# Interface changes in an antibody Fv modelled against a SinR family protein

Target, a SinR family protein from a termite gut metagenome: MLYQIIYELKNSQKDYFAFFQALKTLGETNQFMNNAWFIFSSSSEKDIYDSLKKHLDDGDHIFVSLIEKRNNLQGWLASSSVEWLNKHR

Starting Fv: VH: EVQLLESGGGLVQPGGSLRLSCAASGFTFSDFLMAWVRQAPGKGLEWVSLLGSSTSKPYYADSVKGRFTISRDNSKNTLFLQMNRLRVEDTAVYFCVRDDLYSLDPDTLWGRGTLVTVSS VL: DIQMTQSPSTLSASVGDRVTMTCRASQTVSYFLAWYQQKPGKAPKLLIYQAYKLKSGIPSRFSGSGSGTEFTLTISSLQPDDVATYYCQQYLDLFTFGLGTKVEIK

Structure prediction before any mutation:
């Protein structure tokens, strides 16, 4: 299943290493914007959310959404991200 | 006031061992990801090993995997690198690094380094 | 492992010149790219993180750009204090450094 993940990290006193390690282990990934990733995973959106949220502070934000094949998409991304997205749709 | 100080470098023969230490002061040591980075004379920087908090798995560069062991003692604010089966190509200045690049406003902290020379 | 290739290996310029140097990754590192300045006998100093973000206290003549596989460090007006070797480092998948660009005043 293909997901997009969008986050906003706010704590200037926190090292987010564990959060980014968790992101990279969820499946095949592509960071397509500064704060946004595509993830190809067999996990549910709730399992993805739970695995990431535990590495965040109360002031941080995260949004996980499923991208289904039937969804129409439109965007302007780096060619490597477009190629990655097309390969995993 | 905030500093890292490496020690334990020296001259060793190929196949020998050394243990490097890095004393940290002026910050809460246990909160930080720590690393070893080396620089051979006249050469560039090469990461060696990385260790997070007490629950994280250590990471090693392929060139040192199986020979080097990173560890830390948070009660003594000290990072260690055990180097076994040393080779001539391990000759370098070894830097202790507090690595916070994944923070929102990073300020990486480097020690002055300790020289390890591996020579017959 | 992700290899980092820096060019040129040595760069000579006059005081006041705009200088640029490049860093290429063997595979995408997104924005996880840092630049360091190192003077002889000293530890490296962080200049740029997240490809383009200037670390606090670094002069505004330094700037970074790029994402994915191609990155540039620019010094808008070279100063004598900028004579050093500059390293790029990816930190998406562990860490790897480029071999450095040595900047000299001619």
């Amino acid at each position: 299943m293909l997901y997009q993940i969008i986050y906003e990290l706010k704590n200037s006193q926190k090292d987010y290493f564990a959060f980014f390690q968790a992101l990279k282990t969820l499946g095949e990934t592509n960071q397509f914007m500064n704060n946004a990733w595509f993830i190809f995973s067999s996990s549910s959106e709730k399992d993805i959310y739970d695995s990431l949220k535990k590495h965040l502070d109360d002031g941080d934000h995260i949004f996980v959404s499923l991208i289904e094949k039937r969804n129409n998409l439109q965007g302007w991304l780096a060619s490597s991200s477009v190629e990655w997205l097309n390969k995993h749709r | 006031e905030v500093q890292l100080l490496e020690s334990g470098g020296g001259l060793v023969q190929p196949g020998g061992s050394l243990r490097l230490s890095c004393a940290a002061s002026g910050f809460t040591f246990s909160d930080f990801l720590m690393a070893w980075v080396r620089q051979a004379p006249g050469k560039g920087l090469e990461w060696v090993s990385l260790l997070g908090s007490s629950t994280s798995k250590p990471y090693y560069a392929d060139s040192v995997k199986g020979r080097f062991t990173i560890s830390r003692d948070n009660s003594k604010n000290t990072l260690f690198l055990q180097m076994n089966r040393l080779r001539v190509e391990d000759t370098a200045v070894y830097f202790c690094v507090r690595d916070d690049l994944y923070s929102l406003d990073p300020d990486t902290l480097w020690g002055r380094g300790t020289l390890v020379t591996v020579s017959s | 492992d992700i290899q980092m290739t820096q060019s040129p290996s040595t760069l000579s310029a006059s005081v006041g010149d705009r200088v640029t140097m490049t860093c290429r990754a063997s595979q995408t590192v997104s924005y996880f790219l840092a630049w360091y300045q190192q003077k002889p006998g000293k530890a490296p100093k962080l200049l740029i993180y997240q490809a383009y973000k200037l670390k606090s206290g670094i002069p505004s003549r330094f700037s970074g750009s790029g994402s994915g596989t191609e990155f540039t460090l620019t010094i808008s007006s070279l100063q004598p204090d900028d004579v050093a070797t500059y390293y790029c480092q990816q930190y998406l998948d562990l860490f790897t450094f480029g071999l450095g660009t040595k900047v000299e005043i001619k």

All structures and binding outcomes described here were computed, not measured. The prefixes H: and L: mark the antibody's heavy and light chains, and unprefixed residues belong to the target. Numbering is sequential along each chain.

The site comprised a loop from L9 to Y16, a helical face bearing F17, F20, Q21 and K24, and the strand residues T29, N30, Q31 and W37, with N34 in an intervening loop. In the starting design, the heavy chain covered the first loop and much of the helix, while the light chain met F20, K24 and the strand region. Each mutant was made from the running best and compared with it.

## The helical face and its flanks

The first mutant combined H:Y59E, H:Y102H and L:Y31D, and was predicted to impair binding. Originally, H:Y59 hydrogen-bonded to Q21, H:Y102 in CDR-H3 lay against Y16, F17 and F20, and L:Y31 rested on N34. The mutant could not be placed reliably on the target, so its contacts were unknown. Trading tyrosines for smaller polar or charged residues plausibly cost packing surface, although no single change could be blamed.

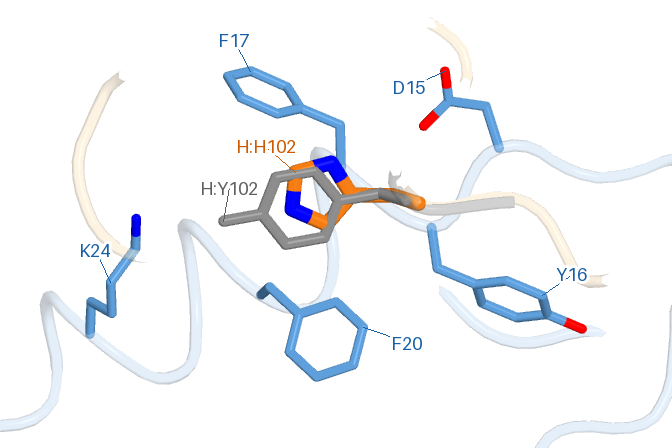
H:Y102H is overlaid on the earlier pose near Y16, F17 and F20, with the old side chain gray, the new one orange and target residues blue. Only one of the repeated predictions is pictured each time, with dashes for its possible hydrogen bonds; the description keeps to bonds found in a majority of the models.

With H:L50V, H:S103P and L:Y31R, computed binding went down. H:L50 in CDR-H2 had packed against F17, H:S103 had only grazed K14, D15 and Y16, and L:Y31 had met N34. No dependable pose emerged. Valine may have fallen short of F17, proline may have distorted CDR-H3, or arginine may have fitted poorly beside N34.

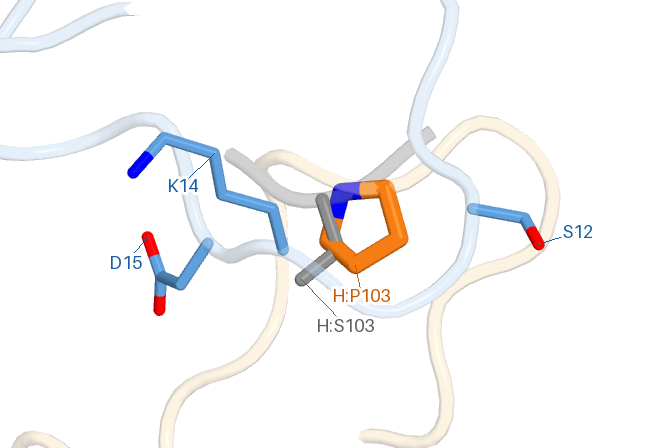
H:S103P is superimposed on the earlier pose beside S12, K14 and D15.

The combination of H:Y102L, L:S30D and L:Y31E was disfavored by the calculation. It removed the ring that faced Y16, F17 and F20, and put adjacent negative charges in CDR-L1, where L:S30 had hydrogen-bonded to Q31 and L:Y31 had touched N34. Either could have been costly, but the mutant's placement was too uncertain to show new contacts.

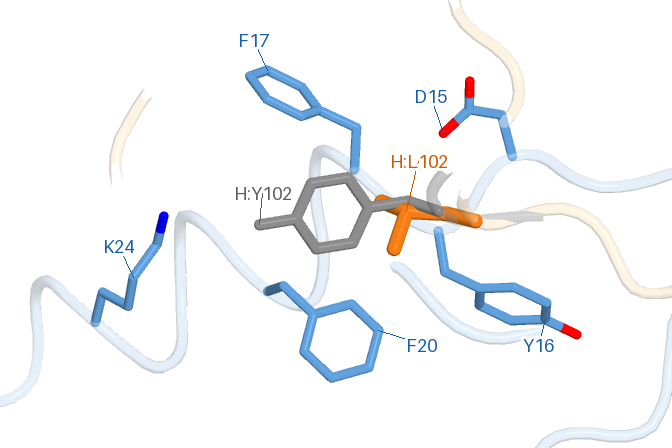
H:Y102L is laid onto the earlier pose with Y16, F17 and F20.

When H:D99G, H:D100P and L:S30A were introduced together, the modelled interaction got weaker. Both aspartates had made only marginal contact with D15, and alanine lacked the hydroxyl with which L:S30 could bond to Q31. The complex was not confidently modelled. Glycine and proline have unusual backbone preferences and might have reshaped CDR-H3.

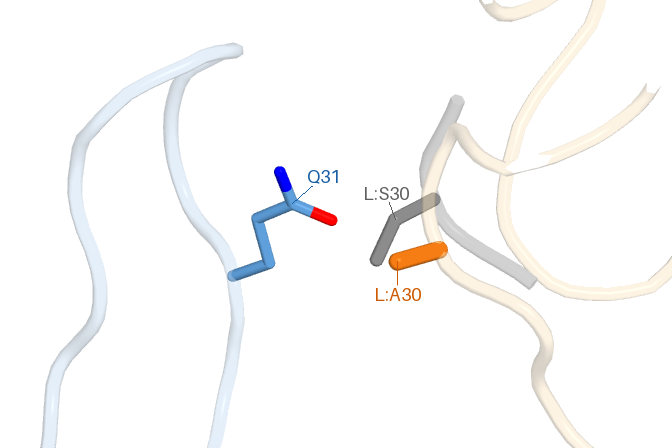
L:S30A is shown next to Q31.

H:Y102G alone was predicted to impair binding. It deleted the side chain that had lain against Y16, F17 and F20, and left no reliable pose. This isolated change suggested that the aromatic patch needed a large packing partner, although added loop flexibility could also have contributed.

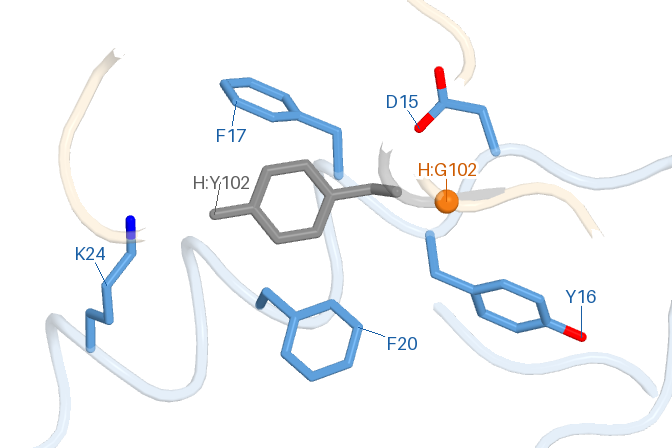
H:Y102G is overlaid on the earlier pose, facing Y16, F17 and F20.

Computed binding went down with L:F32K. The CDR-L1 phenylalanine had sat against F20, Q31 and W37, spanning helix and strands. The lysine's contacts could not be established, but a flexible, charged side chain was probably a poor replacement for a ring on this largely aromatic surface.

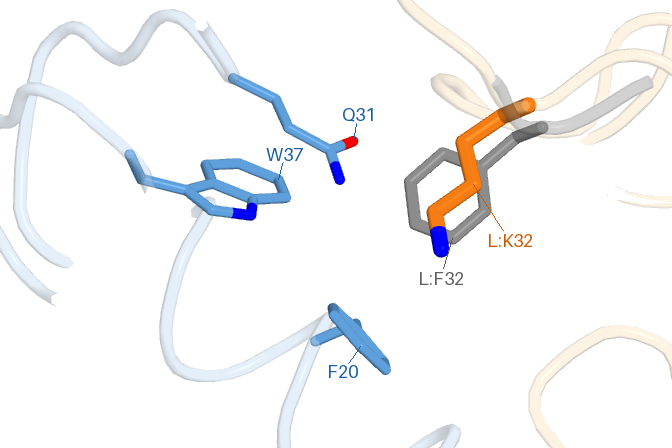
L:F32K is shown with F20, Q31 and W37.

## CDR-H3 and the loop around D15

The single change H:D99E was disfavored by the calculation. The aspartate had only brushed D15, and glutamate kept its charge while adding a methylene group. With no trustworthy pose for the mutant, the contacts did not explain the result.

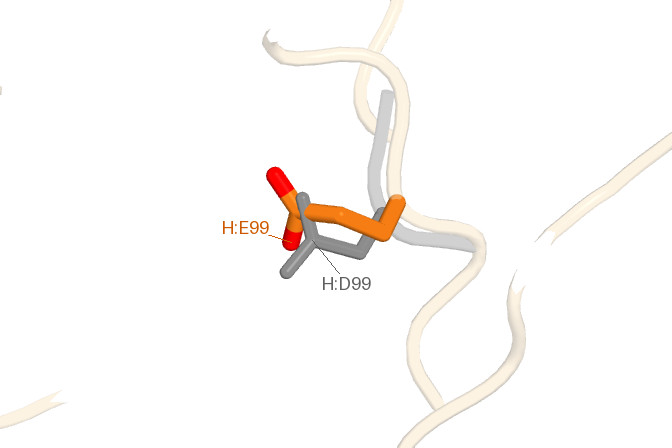
H:D99E is laid onto the earlier pose, with no target residue near enough to be drawn.

The modelled interaction got weaker in the mutant carrying H:L33V, H:L50K and H:S103E. Both leucines had packed against F17, and H:S103 had lain at the edge of D15. The new arrangement was uncertain. Poorer hydrophobic cover for F17 and repulsion between glutamate and D15 were both plausible. The starting design remained the running best.

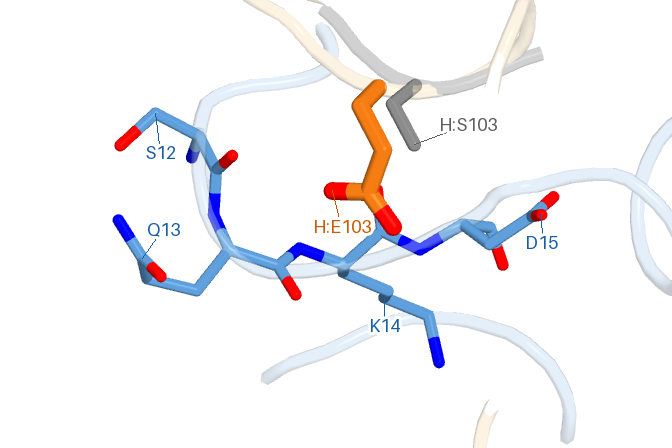
H:S103E is superimposed on the earlier pose near S12, Q13, K14 and D15.

H:S103R alone was predicted to improve binding. Where serine had hardly reached the target loop, arginine packed against D15, formed a salt bridge with it and hydrogen-bonded to the Q13 backbone. Its length and positive charge appeared well matched to this spot. Elsewhere, H:L33 gained contact with D15 and L:Y31 with M33, while the hydrogen bond from L:S30 to Q31 was lost. This mutant became the running best.

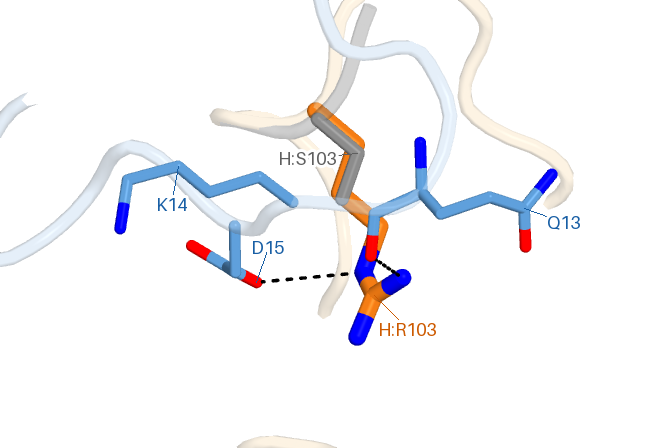
H:S103R is shown with Q13, K14 and D15.

## The aromatic patch and the light-chain edge

Adding H:Y102F, L:S30V and L:Y91L sent computed binding sharply down. In the running best, H:Y102 packed against F17 and F20 and shared a backbone-to-backbone hydrogen bond with Y16. L:S30 touched Q31, and L:Y91 had no consistent target contact. The mutant gave no reliable pose. Phenylalanine could in principle have kept both the ring packing and the backbone bond, so the cause might have been the missing hydroxyl, the branched valine or a structural role of L:Y91.

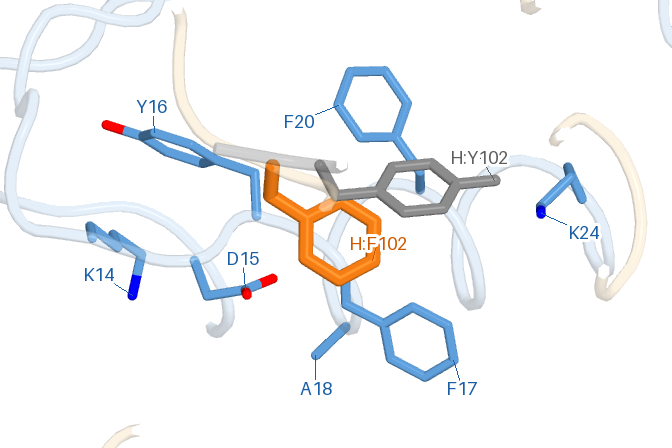
H:Y102F is overlaid on the earlier pose among target residues including Y16, F17 and F20.

L:L92Y, in CDR-L3, was strongly favored by the calculation and joined H:S103R in the running best. Leucine and tyrosine both packed against K24 and hydrogen-bonded to it through their backbone, so the contacts did not account for the size of the gain. A broad ring may have covered the aliphatic part of the lysine more effectively.

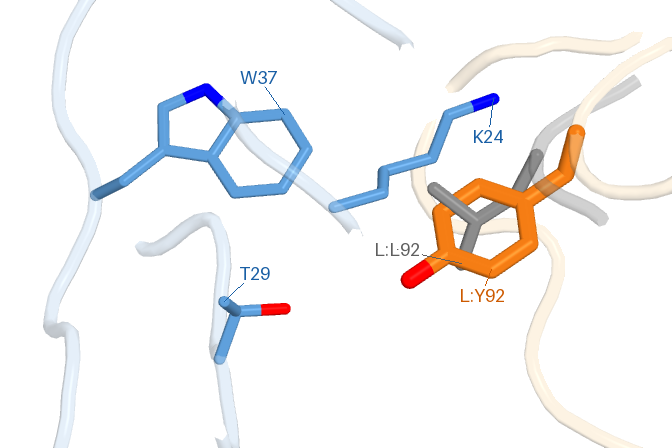
L:L92Y is shown with K24, T29 and W37.

With L:Y31S, computed binding stayed about level, and the change was not kept. The tyrosine had by then been resting on Q31, which serine scarcely reached. Meanwhile, L:Y52 gained a hydrogen bond to N34, L:Y92 gained packing against W37, and H:R103 lost its contact with K14. The ring of L:Y31 therefore seemed dispensable, perhaps because neighboring contacts compensated.

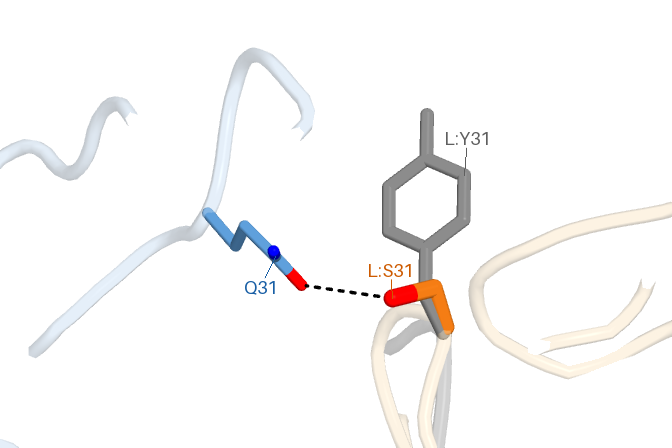
L:Y31S is shown beside Q31.

## The L9–Y16 loop and the strand around Q31

H:L104V was predicted to impair binding severely and was not carried forward. Leucine had lain along L9, K10, N11, S12 and Y16, whereas valine reached only L9 and Y16. A new contact between L:Y52 and N34 did not make up the difference. Since both side chains were hydrophobic, the loss pointed to a need for leucine's reach and shape.

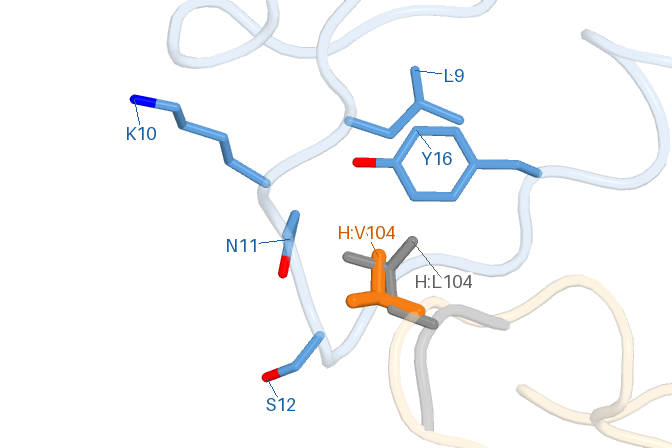
H:L104V is shown against L9, K10, N11, S12 and Y16.

When H:S54E, L:S30Y and L:Y31S were combined, the modelled interaction got stronger, and all three entered the running best. L:S30, which had regained its hydrogen bond to Q31, gave way to a tyrosine that packed against N30 and Q31. L:S31 gave up its predecessor's contact with Q31, and neither H:S54 nor H:E54 engaged the target consistently. Packing also appeared between H:Y102 and Y16 and between L:Y92 and W37. Because L:Y31S alone had been neutral, the new ring on the strand was a plausible contributor, but its effect was not separated from those of the accompanying changes.

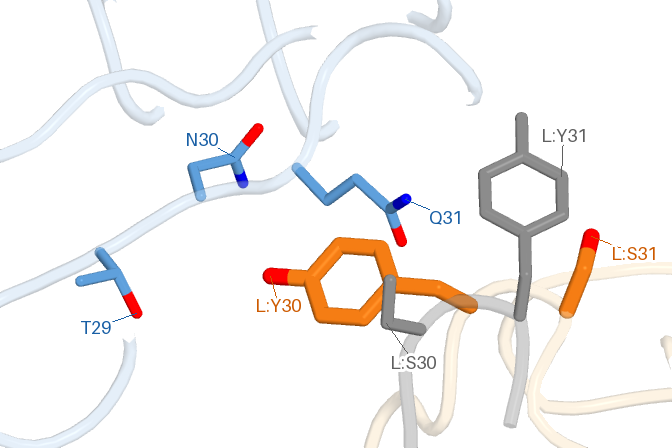
L:S30Y and L:Y31S are shown with T29, N30 and Q31.

The mutant bearing H:R103K, H:L104F and L:Y30K was heavily disfavored by the calculation, leaving the running best unchanged. The antibody adopted a different pose. H:K103 lacked the arginine's contacts with Q13, K14 and D15 and merely skimmed Q31. H:F104 lay on target residues Q31, F32, M33 and N34, away from the loop that leucine had covered. L:K30 left N30 and Q31, touching G27 and hydrogen-bonding to the backbones of K24 and G27. These contacts apparently could not replace the former grip on the loop, although the shift could not be assigned to one change.

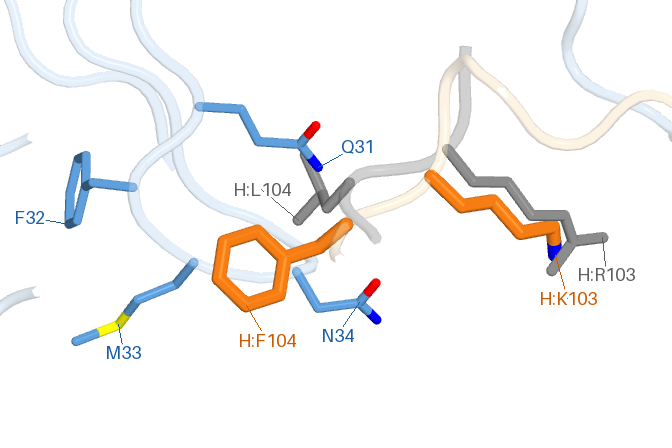
H:L104F and H:R103K are shown near target residues Q31, F32, M33 and N34, with the old binder laid onto the new pose.

## The interface as a whole

The best design overall carried H:S54E, H:S103R, L:S30Y, L:Y31S and L:L92Y. It was predicted to bind far better than the starting Fv, and its interface was modelled with confidence.

Final Fv: VH: EVQLLESGGGLVQPGGSLRLSCAASGFTFSDFLMAWVRQAPGKGLEWVSLLGSETSKPYYADSVKGRFTISRDNSKNTLFLQMNRLRVEDTAVYFCVRDDLYRLDPDTLWGRGTLVTVSS VL: DIQMTQSPSTLSASVGDRVTMTCRASQTVYSFLAWYQQKPGKAPKLLIYQAYKLKSGIPSRFSGSGSGTEFTLTISSLQPDDVATYYCQQYYDLFTFGLGTKVEIK

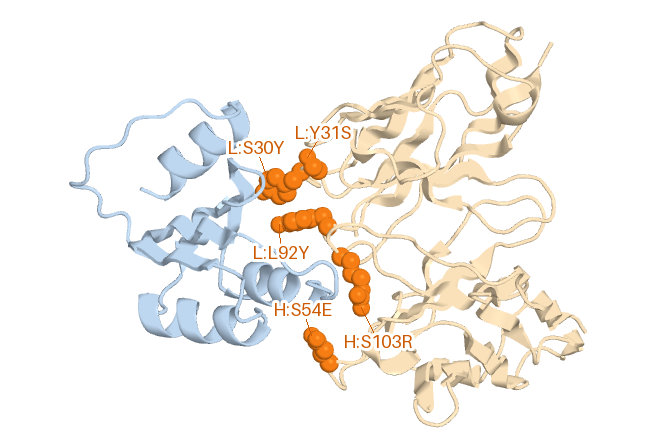
The whole final complex is shown with the target pale blue, the binder pale orange and the side chains that differ from the start as orange spheres.

The predictions favored a hydrophobic, largely aromatic center, with H:Y102 against Y16, F17 and F20, L:F32 against F20 and W37, and H:L33, H:L50 and H:Y59 around F17. At the target loop, they favored the long, positive side chain of H:R103 for D15 and the Q13 backbone, beside the full reach of H:L104. On the light-chain side, they favored the ring of L:Y92 against K24 and W37 and, with less direct support, that of L:Y30 against N30 and Q31. L:Y31 could be reduced to serine with little predicted effect.

The calculations argued against removing the H:Y102 side chain, replacing L:F32 with lysine, shortening H:L104 or lengthening H:D99. Prolines in CDR-H3 and acidic residues in CDR-L1 or opposite D15 were also disfavored, although they were tested only alongside other changes.